Mutations in a nanobody modelled against an Acinetobacter TetR protein

The target was the transcriptional regulator TetR C-terminal Proteobacteria type domain-containing protein from Acinetobacter.

Target sequence: MCQRALSIIYLPEAMKLDRVLFELAAEQSPLTQQFFDASHSRMGNVWCGFFEQAITLNFIQADDPLKQTELIVALMLGTRHHKVLLGLDSVPTTVEIEQMIEQAIELFLLKYQPKF

Starting nanobody, numbered sequentially along the chain: QVQLQESGGGVVGPGGSLRLACAFSGRLPGFYAIAWFRQTPGEERDFVAAILLKLGITSYGDFVEGRFTITRDNAKNTVNLQMNFLKPEDTADYYCAAINLFRPGIEDRYWGQGTQVTVSS

Predicted complex (target, then binder):
Amino acid sequence: MCQRALSIIYLPEAMKLDRVLFELAAEQSPLTQQFFDASHSRMGNVWCGFFEQAITLNFIQADDPLKQTELIVALMLGTRHHKVLLGLDSVPTTVEIEQMIEQAIELFLLKYQPKF
Amino acid sequence: QVQLQESGGGVVGPGGSLRLACAFSGRLPGFYAIAWFRQTPGEERDFVAAILLKLGITSYGDFVEGRFTITRDNAKNTVNLQMNFLKPEDTADYYCAAINLFRPGIEDRYWGQGTQVTVSS
């Protein structure tokens, strides 16, 4: 599920939509917010299941789900996503995506591990 | 497609030790934890301990208080639960489960059949 979600953002159609979103923002279009909210809502749904399971298994402390989502998404995307959108880097392979997710989760858990 | 089998249960006196093993077979793609739960009749399953297979990060239920240690034997596809300083309250059926952290549905979990631990005076 999470590997699929990250793979989807690198599909040609998804990247075209991201580029259109930047054009709308540059034109100060009122549609920018509408498209951002739709994308943000789907991402939040994917991560809600992860946070619930991780809390139940005592891997993380609970916190504001929006803050936790913003952090883990930032860790997964890094600078690579921006460079690919600019045509300055290649789309990551499936293996690279898996490694990016693993690193993001590892770092996220270091931040959110329960304190003893 | 994934099969889990617990072993190592038995009867022990208070303060004794047992070592449970969870052998798993099949592919566990994505982010799986192997977790131990325990259950007494008429109660819900309580979380005991978990280990993330790819990262090796471990966690424990609060009642464990340092008495149990979960480890993975990479060579044997086995996750072990070393249980020390056992108390009568630890008497339960112990189950291992394979849980994908990104799939919250109970039907997406794989469970073993359980192993009984009895701590009697």

All structures and changes in binding were computed predictions, not laboratory measurements.

The first mutant changed alanine 50 to valine in CDR2, and leucine 101 to valine, proline 104 to glutamine and arginine 109 to glutamate in CDR3. Predicted affinity decreased sharply from that of the starting nanobody, the initial reference. Ala50, Leu101 and Pro104 had rested against the target's Phe59, Phe50 and Gly49, respectively, while Arg109 hydrogen-bonded to its Gln53. The mutant could not be placed reliably on the target. Shortening residue 101 or reversing the charge at 109 may have cost contacts, but no mutation could be singled out.

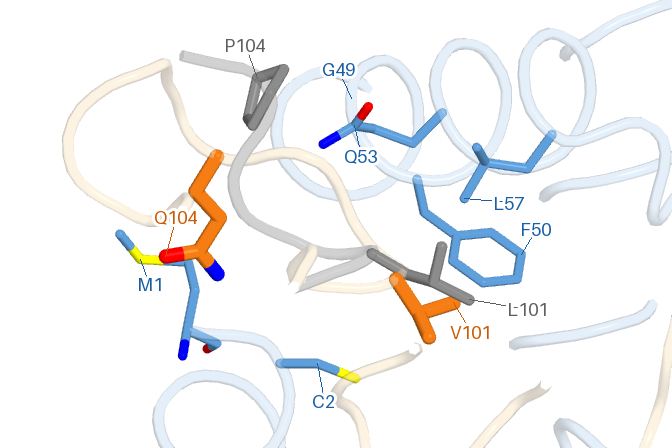
Leucine 101 to valine and proline 104 to glutamine, laid onto the reference pose, with old side chains gray, new ones orange and target residues, including Gly49, Phe50 and Gln53, blue. Only one of the repeated predictions is pictured each time, with dashes for its possible hydrogen bonds; only those that persist from model to model count as bonds in the text.

Mutating phenylalanine 31 to methionine in CDR1 increased predicted affinity, and this mutant became the reference. The ring had touched Ile101, Glu102 and Ile105 on a target helix, and methionine kept the latter two. Elsewhere, binder Leu101 gained contact with target Gln53, while binder Phe102 lost target Trp47. A flexible nonpolar chain may have fitted the helix more easily, although the contacts alone did not explain the gain.

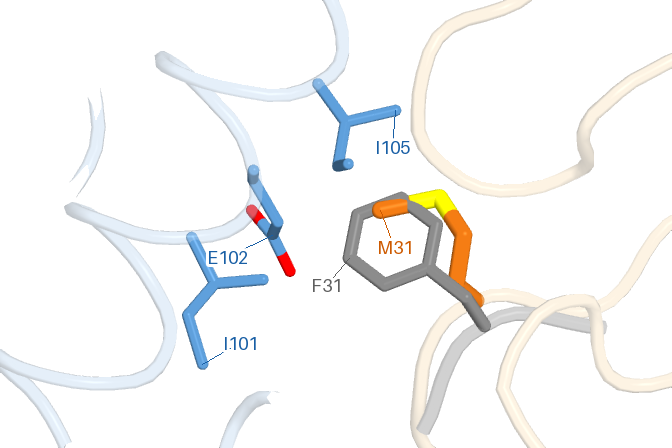
Phenylalanine 31 to methionine beside target Ile101, Glu102 and Ile105.

Changing proline 29 to serine, also in CDR1, left predicted affinity essentially unchanged. Neither residue made lasting contact with the target, and the reference was retained.

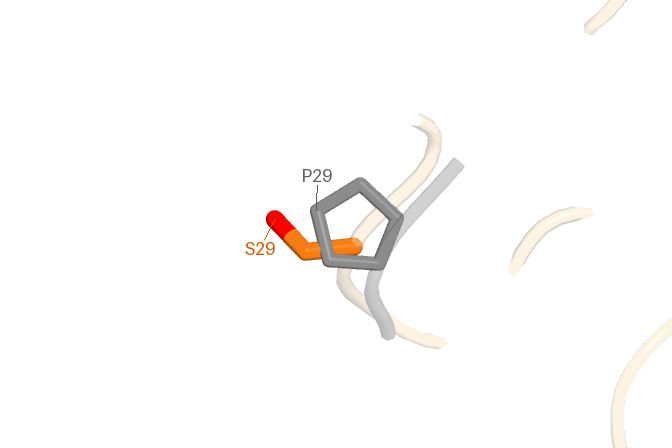
Proline 29 to serine, with no target residue close enough to be drawn.

The next mutant combined leucine 52 to proline in CDR2 with asparagine 100 to arginine, phenylalanine 102 to tryptophan and proline 104 to phenylalanine in CDR3. A large decrease in predicted affinity followed. In the reference, Leu52 met target Phe59, the backbone of Asn100 bonded to target Gln53, and Pro104 touched target Met1 and Gly49. Phe102 lay among the target's Cys2, Phe50, Ile101 and Ile105. No dependable complex emerged, perhaps because the larger side chains crowded CDR3 or proline distorted CDR2.

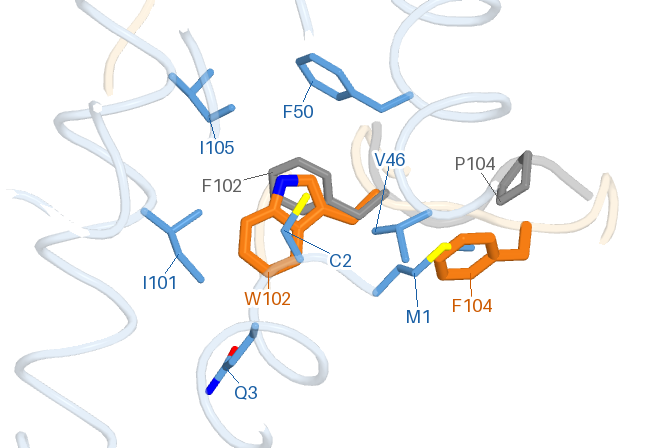
Phenylalanine 102 to tryptophan and proline 104 to phenylalanine, laid onto the reference pose near target Met1, Cys2, Phe50 and Ile105.

With leucine 52 to phenylalanine, leucine 101 to glutamate and phenylalanine 102 to glutamate, predicted affinity fell steeply. Binder Leu101 and Phe102 had both covered target Phe50, and burying carboxylates on that nonpolar surface would be expected to be costly. The mutant's binding mode was uncertain, however, and the larger ring beside target Phe59 may also have contributed.

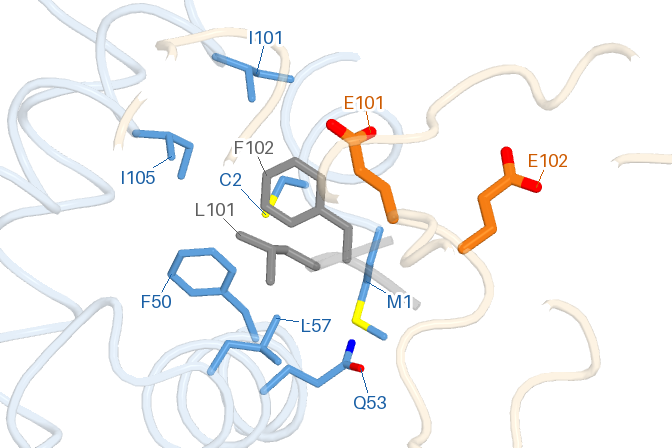
Leucine 101 and phenylalanine 102 to glutamate, laid onto the reference pose near target Phe50, Gln53 and Ile105.

Isoleucine 57 to tyrosine and serine 59 to methionine in CDR2 were tried with leucine 101 to tyrosine and arginine 109 to tyrosine. Predicted affinity decreased greatly. Ile57 had lain against the target's Phe59, Glu106 and Leu109, while Ser59 hydrogen-bonded to the backbone of target Leu57. Methionine lacks the hydroxyl for that bond, and the CDR3 mutations replaced two partners of target Gln53. Without a trustworthy model of the complex, these possible causes could not be separated.

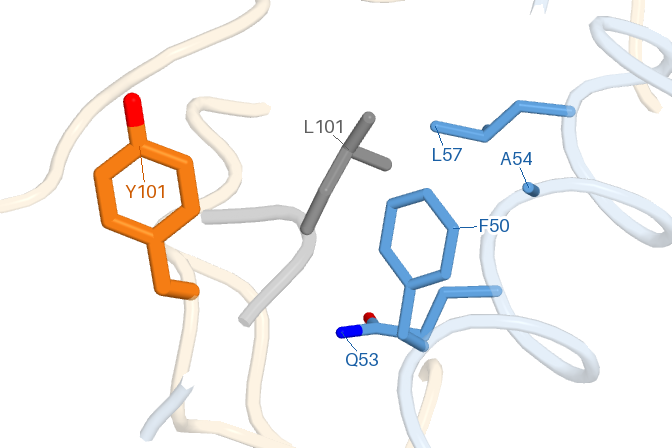
Leucine 101 to tyrosine, laid onto the reference pose near target Phe50, Gln53, Ala54 and Leu57.

On its own, isoleucine 57 to leucine decreased predicted affinity. The new side chain still reached target Leu109 but lost Phe59 and Glu106, although binder Phe102 regained target Trp47. Because the two residues are isomers, the result suggested that shape mattered here as well as hydrophobicity.

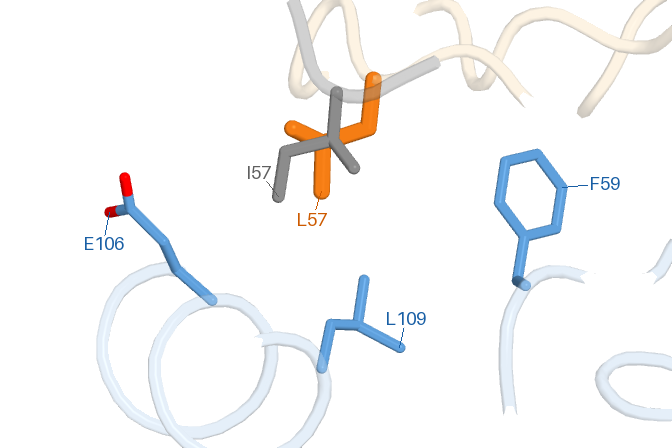
Isoleucine 57 to leucine beside target Phe59, Glu106 and Leu109.

Another mutant carried leucine 52 to lysine and leucine 55 to lysine in CDR2, with arginine 103 to tyrosine and proline 104 to threonine in CDR3. Its predicted affinity was far lower. Leu52 had contacted target Phe59, Leu55 had contacted target Ile105 and Glu106, and the backbone of Arg103 had bonded to target Gln53. The new contacts could not be established. Charged lysines may have suited the nonpolar patch poorly despite the nearby glutamate, though the CDR3 changes could also have been responsible.

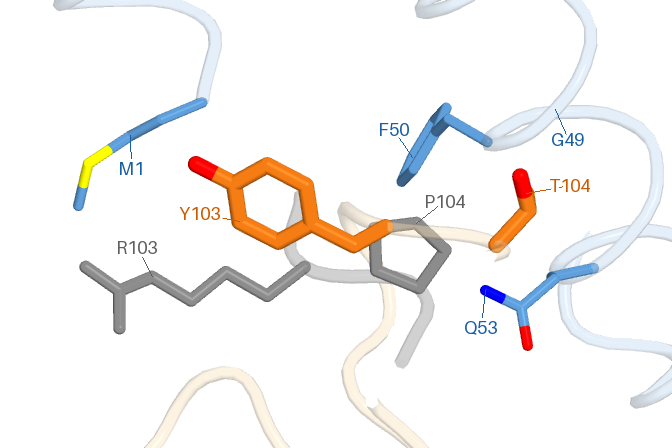
Arginine 103 to tyrosine and proline 104 to threonine near target Met1, Gly49, Phe50 and Gln53.

Proline 29 to serine, isoleucine 57 to phenylalanine, asparagine 100 to aspartate and phenylalanine 102 to methionine were then made together. Predicted affinity increased, and all four passed into the new reference. Phe57 preserved the contacts of isoleucine and also reached target Leu110. Asp100 kept the backbone hydrogen bond to target Gln53, while Met102 stayed against the target's Cys2, Phe50 and Ile105 and exchanged Ile101 for Trp47. Ser29 again made no stable contact. The longer reach of Phe57 was a plausible source of the gain, but it was not tested alone.

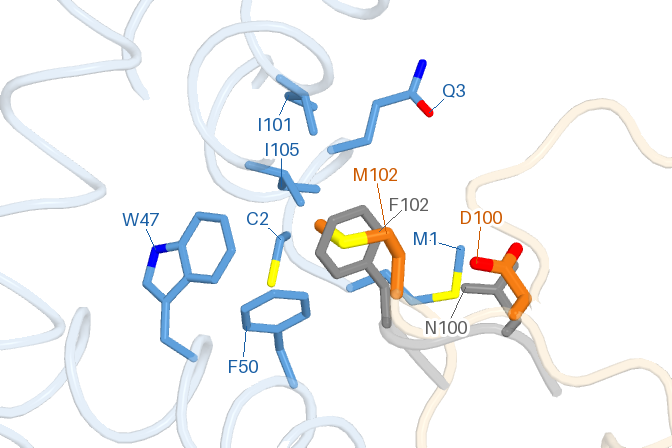
Phenylalanine 102 to methionine and asparagine 100 to aspartate near target Cys2, Trp47, Phe50 and Ile105.

Combining phenylalanine 57 to glycine, serine 59 to glycine and aspartate 100 to isoleucine produced a large decrease in predicted affinity. The glycines removed both the ring that spanned target Phe59 and Leu110 and the hydroxyl that bonded to target Leu57. They may also have loosened CDR2. No convincing bound arrangement was found, and the part played by binder Ile100 remained unknown.

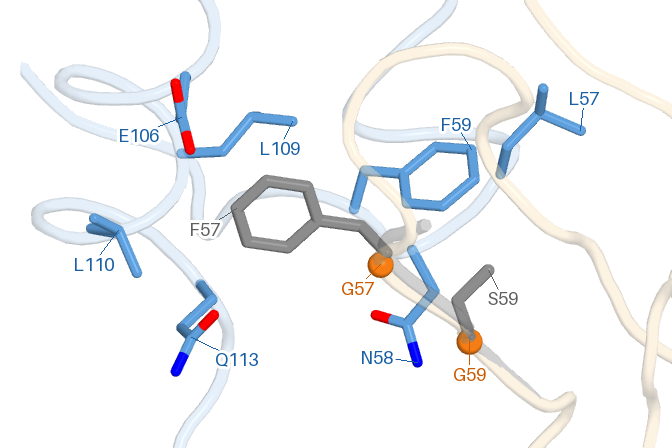
Phenylalanine 57 and serine 59 to glycine, laid onto the reference pose near target Leu57, Asn58, Phe59 and Leu110.

The mutation of alanine 50 to tryptophan sharply decreased predicted affinity. The alanine methyl group had sat directly against target Phe59, which binder residues 52, 57 and 59 also surrounded. The mutant had no well-defined placement, most simply explained by a lack of room for an indole ring.

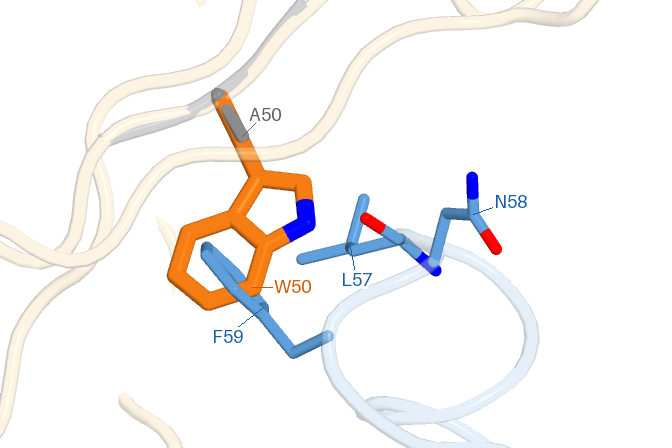
Alanine 50 to tryptophan, laid onto the reference pose near target Leu57, Asn58 and Phe59.

Arginine 103 to glutamate made little difference to predicted affinity and was not adopted at this point. The backbone bond to target Gln53 survived the charge reversal. Glu103 also touched target Met1 and hydrogen-bonded to its backbone, while binder Leu101 lost its own backbone bond to Gln53. The position appeared to act mainly through its main chain.

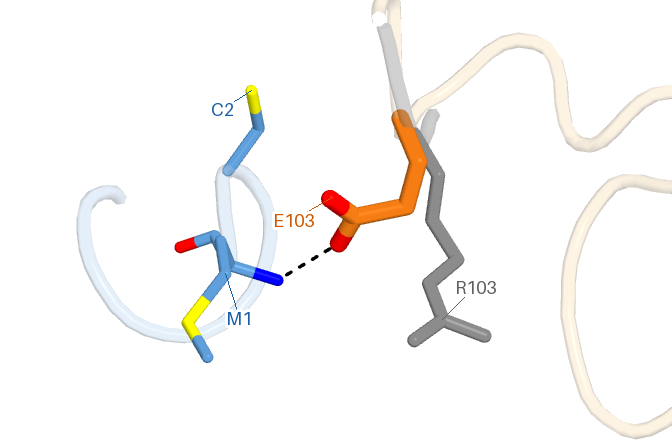
Arginine 103 to glutamate beside target Met1 and Cys2.

After threonine 58 to methionine in CDR2, predicted affinity held steady and the reference stood. Both side chains only grazed target Phe59, so the added length found no evident use.

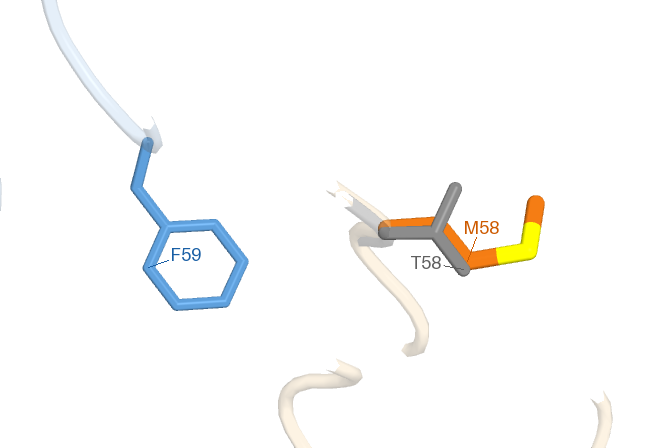
Threonine 58 to methionine beside target Phe59.

Changing leucine 52 to isoleucine had no appreciable effect on predicted affinity, and leucine was kept. Either isomer rested on target Phe59, suggesting that branching mattered less here than at binder position 57.

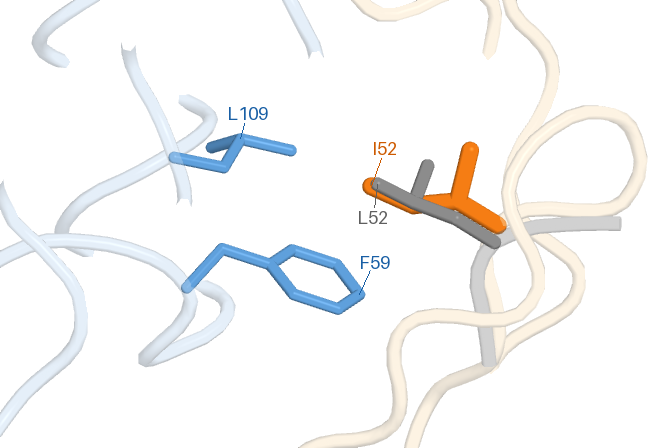
Leucine 52 to isoleucine beside target Phe59 and Leu109.

A CDR3 mutant joined methionine 102 to phenylalanine, arginine 103 to glutamate and isoleucine 106 to proline. Predicted affinity rose, making it the reference. The restored Phe102 kept the contacts of methionine and added the target's Gln3, Leu6 and Val46, while binder Leu101 gained target Ala54. Glu103 retained its backbone bond to target Gln53, but binder residues 100 and 101 lost theirs, and Lys54 lost its packing against target Glu102. Residue 106 made no persistent contact in either form. Since Glu103 alone had been neutral, the gain may have come from the better-seated ring, from proline shaping the loop, or from the combination.

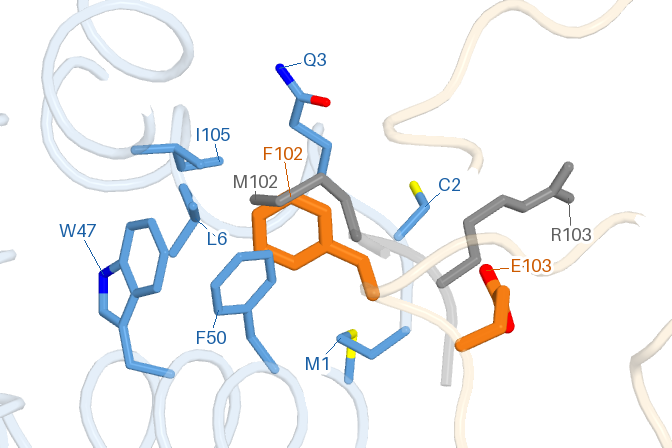
Methionine 102 to phenylalanine and arginine 103 to glutamate near target Cys2, Gln3, Leu6, Trp47 and Phe50.

Mutating isoleucine 99 to phenylalanine in CDR3 decreased predicted affinity. Both residues contacted target Leu57. Binder Phe37 and Pro104 gained contacts with target Leu57 and Gly49, respectively, and Asp100 recovered its bond to target Gln53. However, binder Leu101 lost target Ala54, and Phe102 lost target Gln3 and Leu6. The extra bulk may have shifted the loop out of a more favorable seat.

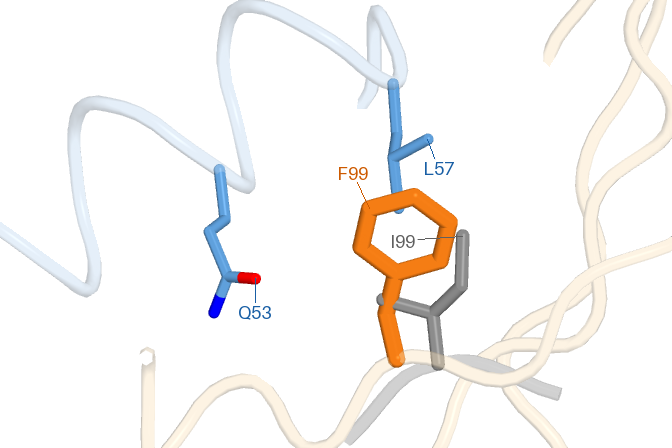
Isoleucine 99 to phenylalanine beside target Gln53 and Leu57.

The best design was therefore the preceding reference, whose predicted affinity was far above that of the starting nanobody. It carried Ser29, Met31, Phe57, Asp100, Glu103 and Pro106, with the original Phe102 restored.

Final nanobody: QVQLQESGGGVVGPGGSLRLACAFSGRLSGMYAIAWFRQTPGEERDFVAAILLKLGFTSYGDFVEGRFTITRDNAKNTVNLQMNFLKPEDTADYYCAAIDLFEPGPEDRYWGQGTQVTVSS

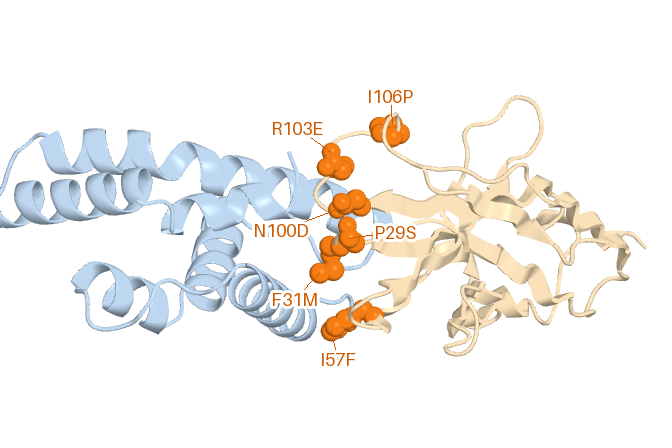
The final complex, with the target pale blue, the binder pale orange and the side chains that differ from the start as orange spheres.

The predictions favored a binder built around two largely nonpolar patches. In CDR3, Phe102 lay among the target's N-terminal residues, Trp47, Phe50 and Ile105, supported by aliphatic Leu101 and Ile99. In CDR2, target Phe59 was best enclosed by a small residue at 50, leucine or isoleucine at 52, and phenylalanine at 57 reaching toward target Leu109 and Leu110. Binder Met31 and Leu55 covered target Ile105. The favored design also kept hydrogen bonds from Ser59 to the backbone of target Leu57, from Arg109 and the backbone of residue 103 to target Gln53, and a salt bridge from Lys54 to target Glu102.

Binder positions 29, 58 and 103 tolerated the single substitutions tried. The predictions disfavored tryptophan at 50, leucine at 57 and phenylalanine at 99. Less directly, through the combined mutants, they argued against placing charges on either nonpolar patch or stripping the side chains from positions 57 and 59.